A phenylalanine sits on one strand of this binding site, in company with a tyrosine, glutamine-rich loops and a few charged side chains. It belongs to a BFN domain-containing protein from Halostagnicola, the target for a 73-residue minibinder that was edited one position at a time.

Target sequence: MNASIDAVRVAGTQQGPVPVLILAVEGEEDIVPIFIGFNEATSIARGLEAEDIGRPLTHDLLLDVMEELGGRVDRVVVNEIEERADGQGGTYIADIHVDTPRGETVIDARPSDSLALAARTNVPIEVTEAVFEDGRDDSEKFAELEDIRDVPGEL

Starting binder: SFFINYLKKLLKAVEDGEMTPRQAFIIGYNEIFENAESAVSIFLDLDDGYPLYESKDKEGIRKLFKEIIEKYQ

All structures and outcomes here were computed, so each gain or loss in binding is a prediction that no experiment measured.

In the starting model, that phenylalanine, target Phe35, touched the binder's Ala36, Val40, Phe43 and Leu44. The binder was mostly helical, with a short strand leading into its third helix. Each step made one edit to the running best, the top design up to that point, and was compared against it.

## Step 1: Y72M

Binder Tyr72, in the fourth helix, only grazed target Asp137 and Lys141. With methionine there, the design scored below the running best and could not be placed on the target with confidence. Tyrosine's ring or hydroxyl may have suited this charged patch better than a flexible, nonpolar chain.

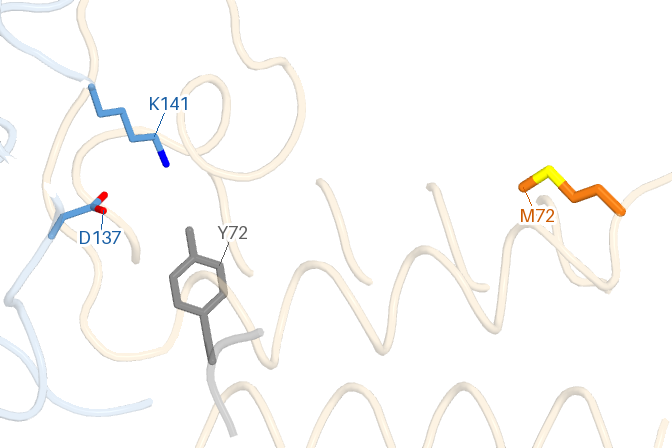
Y72M laid onto the earlier pose near target Asp137 and Lys141, with the old side chain gray, the new one orange and target residues blue. The close-ups each come from a single predicted structure, whose polar contacts are dashed; the text follows the consensus of the predictions, so the two can differ.

## Step 2: Y72Q

The same tyrosine, at the fringe of target Asp137 and Lys141, next became glutamine. This version scored far below the running best, again without a reliable pose. Since neither a polar nor a nonpolar chain could stand in, the aromatic ring probably mattered, perhaps partly for the binder's own fold.

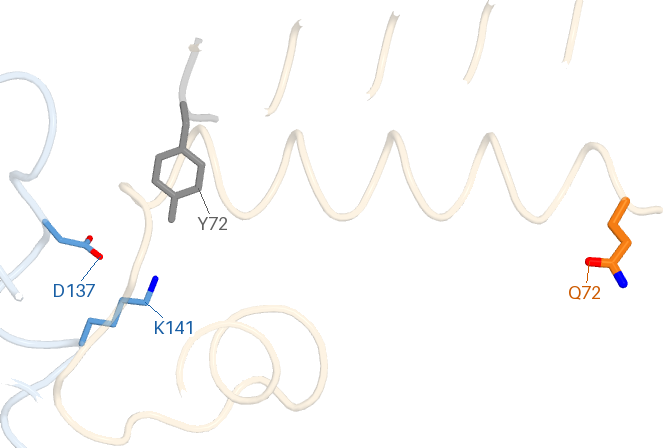
Y72Q laid onto the earlier pose, with target Asp137 and Lys141.

## Step 3: F33N

Binder Phe33, in the second helix, rested against target Gln15. Asparagine in its place scored below the running best, and the binding arrangement became uncertain. A small amide likely could not supply the broad packing surface of the ring.

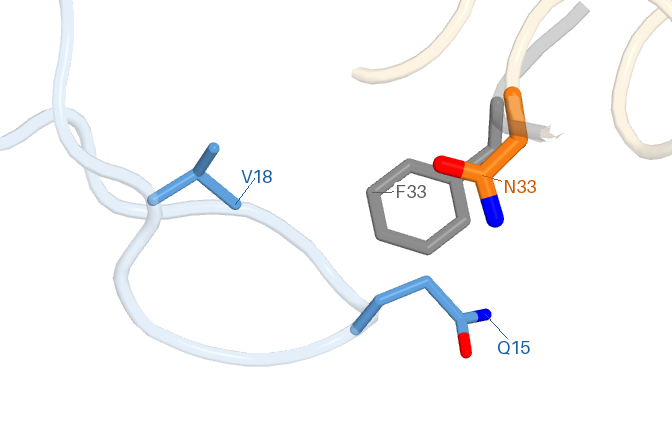
F33N beside target Gln15 and Val18.

## Step 4: E31D

Binder Glu31, also in the second helix, brushed target Gln88. Aspartate kept the charge on a chain one carbon shorter. It scored above the running best and was carried forward.

Asp31 still only brushed Gln88, but contacts shifted elsewhere. Binder Phe3 met target Gly89, and binder Tyr6 met target Gln88. Binder Glu37 traded its hydrogen bond to target Thr91 for a backbone pairing with target Tyr92, while binder Ser38 let go of target Gly90 and Tyr92. The benefit plausibly came from this resettling of the strand and first helix.

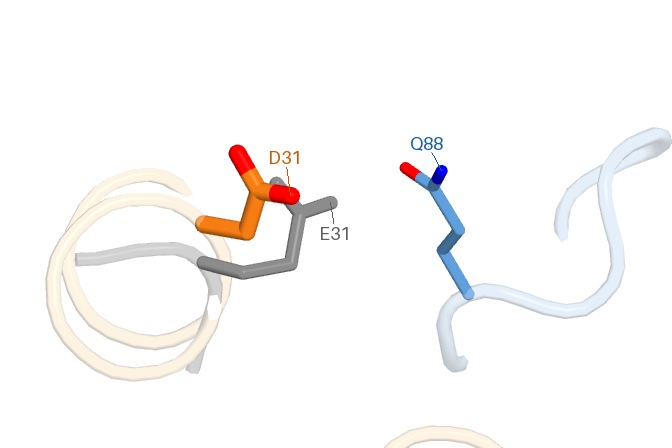
E31D beside target Gln88.

## Step 5: D47L

In the third helix, binder Asp47 lay against target Thr13 and hydrogen-bonded to the backbone of target Gln14. The leucine variant scored far below the running best and gave no dependable pose. Leucine branches much as aspartate does but cannot accept a hydrogen bond, which may have cost the binder its hold on this loop.

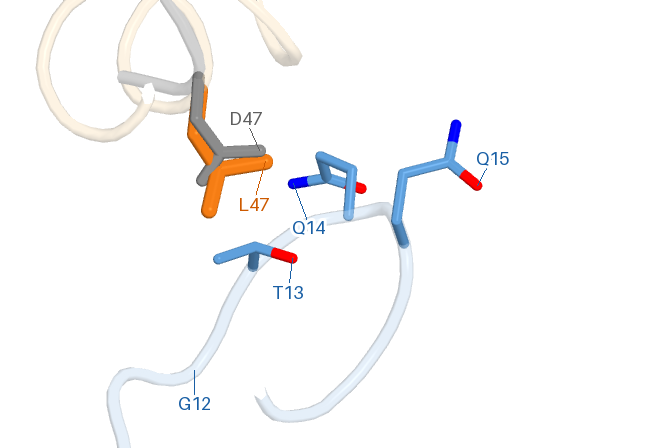
D47L laid onto the earlier pose, with target Gly12, Thr13, Gln14 and Gln15.

## Step 6: N35K

Binder Asn35, in the loop before the strand, made glancing contact with target Phe35, Arg84, Gly90 and Thr91. Lysine scored about level with the running best and was not kept. It skimmed target Phe35 and Gln88, while binder Phe2 shifted from target Glu83 to Glu82. Neither asparagine nor lysine engaged firmly, which may be why the added charge mattered little.

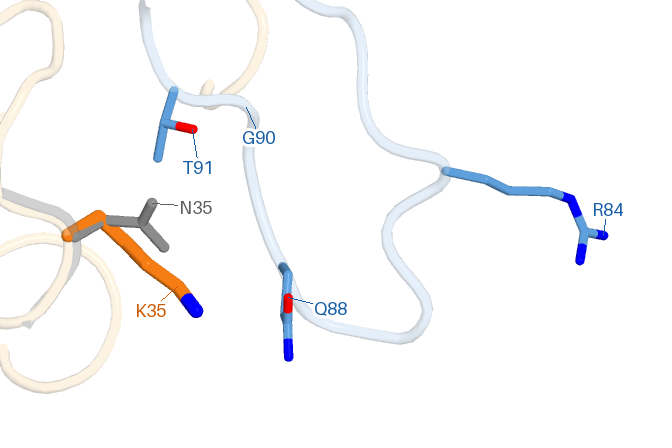
N35K with target Arg84, Gln88, Gly90 and Thr91.

## Step 7: Y29M

Binder Tyr29 leaned on target Gln15 from the second helix. Changed to methionine, the design scored far below the running best, and its placement was unreliable. A flat ring can lie along a glutamine side chain, and methionine probably offered a poorer surface for that.

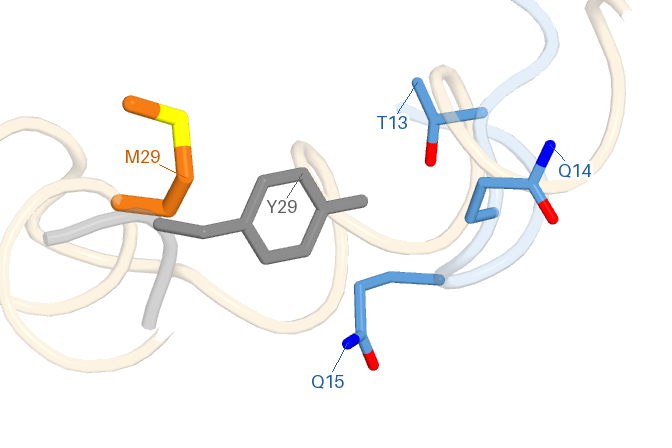
Y29M laid onto the earlier pose, with target Thr13, Gln14 and Gln15.

## Step 8: S41L

Early in the third helix, binder Ser41 made a hydrogen bond to target Asp137. Leucine here scored far below the running best, with no convincing complex. The edit removed a hydroxyl and would have put nonpolar bulk beside a carboxylate, and either could account for the drop.

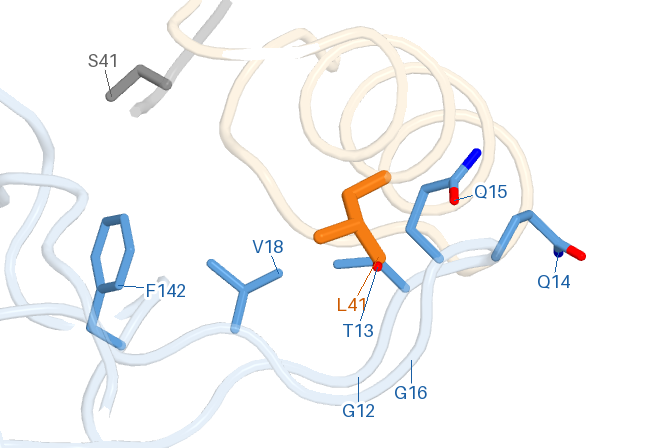
S41L laid onto the earlier pose, with target Gly12 through Gly16, Val18 and Phe142.

## Step 9: F3Y

Binder Phe3, in the first helix, lay over target Gly89. Tyrosine scored about the same as the running best, so phenylalanine stayed. The new ring covered the same glycine, and binder Ser41 gained packing against target Asp137. The ring seemed to make the contact, with little use for an extra hydroxyl.

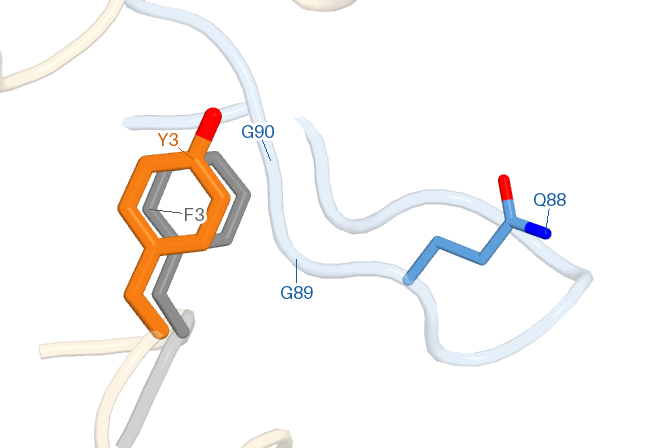
F3Y with target Gln88, Gly89 and Gly90.

## Step 10: V40L

At the start of the third helix, binder Val40 nestled among target Val20, Pro33, Phe35 and Phe142. Leucine, one carbon larger, scored below the running best and left the pose in doubt. Both residues are hydrophobic, so shape was the likely issue, with the pocket better matched to compact valine.

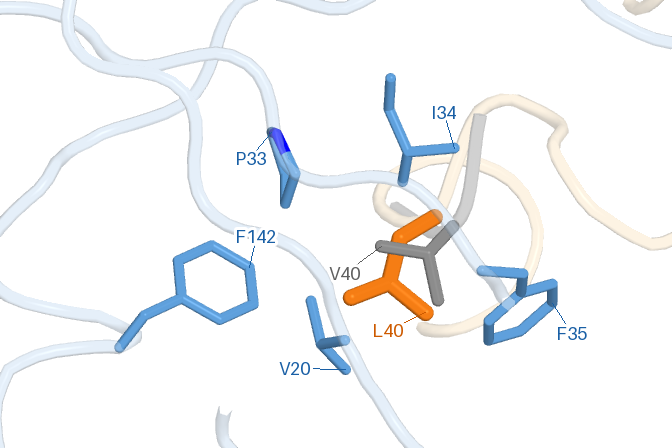
V40L among target Val20, Pro33, Ile34, Phe35 and Phe142.

## Step 11: A39S

Ala39, on the binder's strand, sat against target Tyr92. Serine added a hydroxyl, and the result scored above the running best and took its place.

Ser39 itself made only light contact with target Pro33, Tyr92, Asp134 and Gly135. Next door, however, binder Val40 gained a backbone-to-backbone hydrogen bond with target Pro33. A small polar residue may have let the main chain settle and extend its pairing with the target strand.

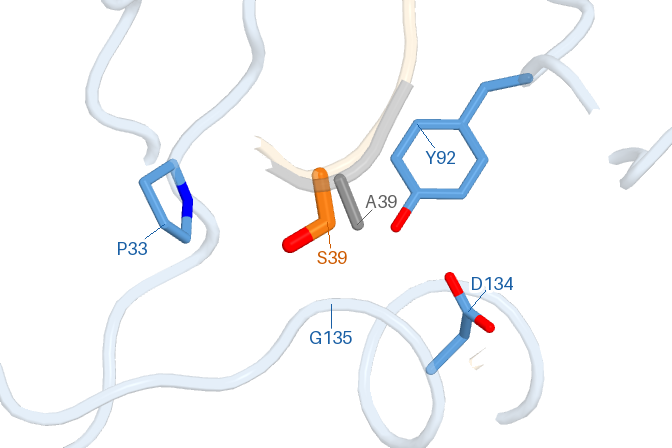
A39S with target Pro33, Tyr92, Asp134 and Gly135.

## Step 12: S39R

The new binder Ser39, loosely bordered by target Pro33, Tyr92, Asp134 and Gly135, was changed to arginine. That design scored far below the running best.

Arginine pressed against target Tyr92 and formed a salt bridge with target Asp134, and binder Asn35 gained a hydrogen bond to the backbone of target Gly90. Yet the backbone bond between binder Val40 and target Pro33 disappeared. Close approach of the main chains was apparently worth more than the contacts a long side chain could add.

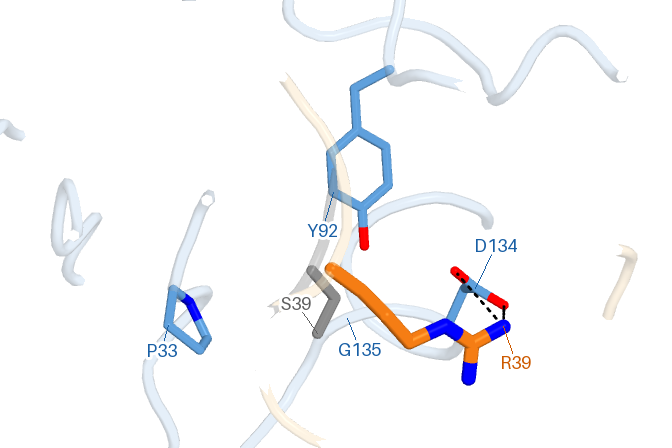
S39R with target Pro33, Tyr92, Asp134 and Gly135.

## Step 13: D31F

Binder Asp31, just within reach of target Gln88, became phenylalanine. The variant scored below the running best. Its ring lay against target Gln88 and Gly89, but binder Phe3 lost Gly89, binder Ala36 lost target Phe35, and binder Val40 lost its backbone bond to target Pro33. The ring may have competed with Phe3 for the loop and nudged the strand out of position.

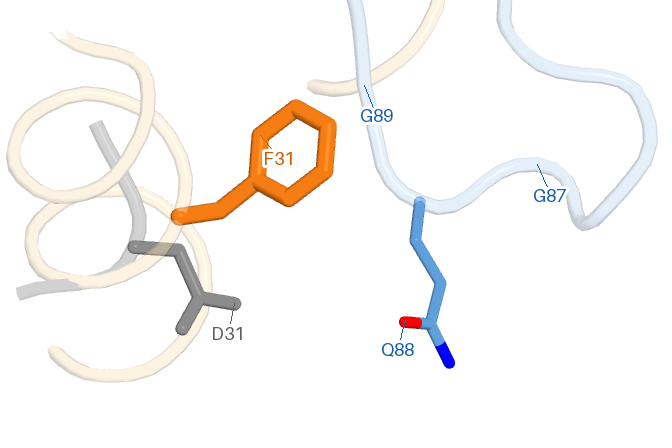
D31F with target Gly87, Gln88 and Gly89.

## Step 14: D31H

Histidine was next to replace binder Asp31 and its faint contact with target Gln88. It scored far below the running best, and no trustworthy pose emerged. With glutamate and both rings trailing aspartate, the position seemed to favor a short acidic side chain, though the contacts did not explain histidine's larger drop.

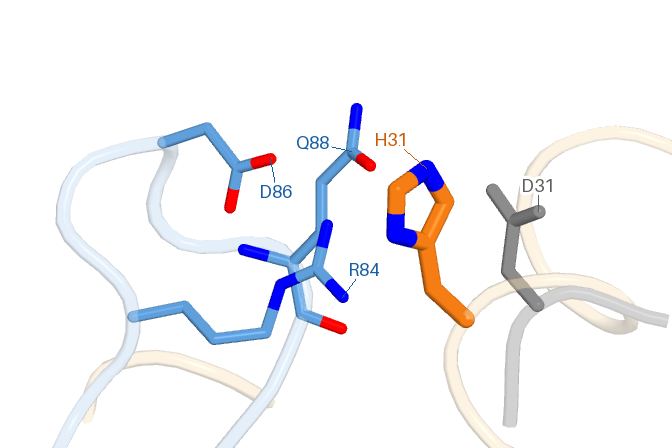
D31H laid onto the earlier pose, with target Arg84, Asp86 and Gln88.

## Step 15: S38E

On the strand, binder Ser38 paired backbone to backbone with target Phe35. Glutamate there scored below the running best. The pairing survived, binder Phe2 reached target Glu82, and binder Asp31 gained packing and a hydrogen bond with target Gln88. Once more, though, binder Val40 lost its backbone bond to target Pro33, suggesting that the longer, charged side chain disturbed the strand's fit.

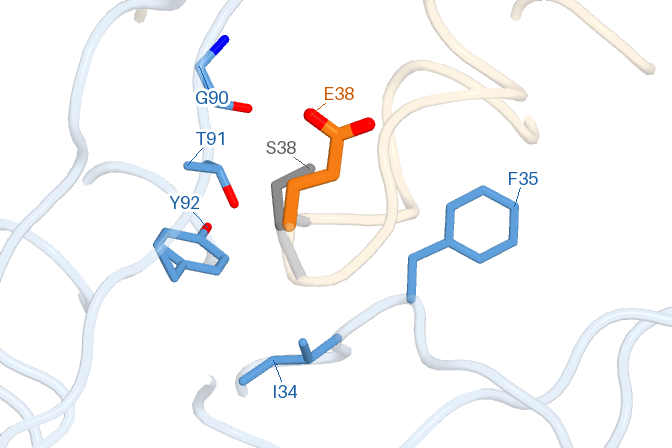
S38E with target Ile34, Phe35, Gly90, Thr91 and Tyr92.

## Step 16: Y6H

Binder Tyr6, in the first helix, rested on target Gln88. With histidine, the design scored far below the running best and had no well-defined position on the target. The smaller, more polar ring perhaps covered the glutamine less well or gave less support to the binder's own helices.

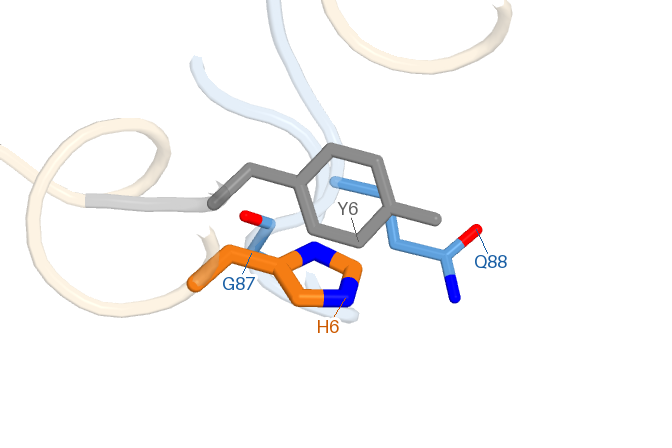
Y6H laid onto the earlier pose, with target Gly87 and Gln88.

## Step 17: E37Q

Binder Glu37, on the strand, paired its backbone with target Phe35 and Tyr92. It also fitted against target Arg110, Pro111 and Ser112, hydrogen-bonding to that serine's backbone and side chain. Glutamine, similar in shape but neutral, scored below the running best.

Gln37 exchanged all of those contacts for a hydrogen bond to target Thr91. Binder Ser38 returned to target Gly90 and Tyr92, and both Ser38 and Val40 lost their backbone pairing with the target strand, much as in the starting model. The carboxylate had probably anchored the strand by accepting hydrogen bonds at the start of a target helix, a natural home for negative charge.

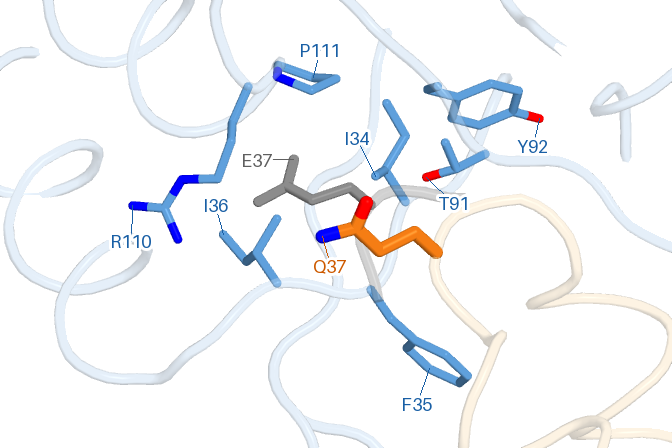
E37Q with target Ile34, Phe35, Ile36, Thr91, Tyr92, Arg110 and Pro111.

## Step 18: F2M

Phe2, in the binder's N-terminal loop, lay against target Glu83, Gly89 and Gly90. Methionine scored far above the running best and was kept.

Met2 tucked against target Ile81, Gly90, Thr91 and Tyr92, and its backbone hydrogen-bonded to target Asp134. Elsewhere, target Gln15 gained a hydrogen bond from binder Asn30 and packing from binder Phe43. The flexible chain likely reached a recess that the rigid ring could not, letting the whole binder seat better.

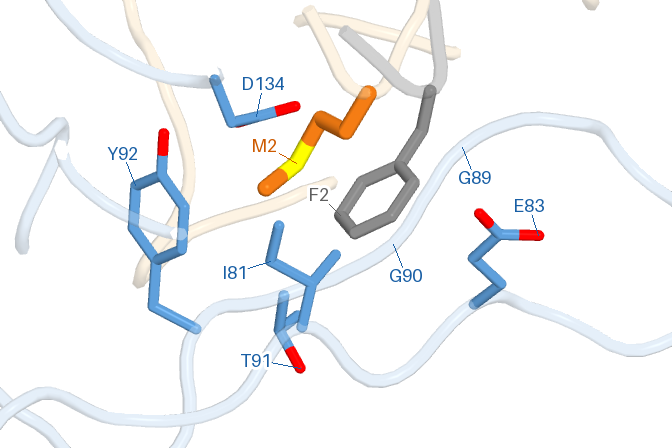
F2M with target Ile81, Glu83, Gly89, Gly90, Thr91, Tyr92 and Asp134.

## What the target wants

The overall best design carried E31D, A39S and F2M. It scored far above the starting binder, and its interface was predicted with confidence.

Final binder: SMFINYLKKLLKAVEDGEMTPRQAFIIGYNDIFENAESSVSIFLDLDDGYPLYESKDKEGIRKLFKEIIEKYQ

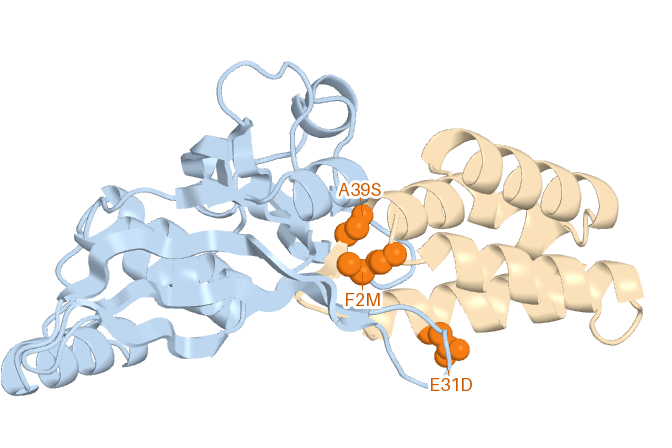
The final complex, with the target pale blue, the binder pale orange and the side chains changed by F2M, E31D and A39S as orange spheres.

The predictions favored a short binder strand paired closely with the target backbone at Pro33, Phe35 and Tyr92. On the binder, that meant glutamate at 37 to engage target Ser112, small serines at 38 and 39, and compact valine at 40 for the hydrophobic pocket.

Around this core, the models preferred flexible methionine at binder position 2, short acidic aspartate at 31, and hydrogen-bonding residues at 41 and 47 for target Asp137 and Gln14. They also favored aromatic rings against the target's glutamines, with binder Tyr6 on Gln88 and binder Tyr29 and Phe33 on Gln15. Binder Tyr72, which ended up hydrogen-bonded to target Lys141, outdid both replacements. Positions 3 and 35 each tolerated the one alternative tried.

The predictions argued against giving up those aromatic rings, putting leucine at the polar positions 41 and 47, neutralizing Glu37, or adding bulk at 31, 38, 39 or 40. New side-chain contacts did not improve predicted binding when they came at the cost of backbone pairing.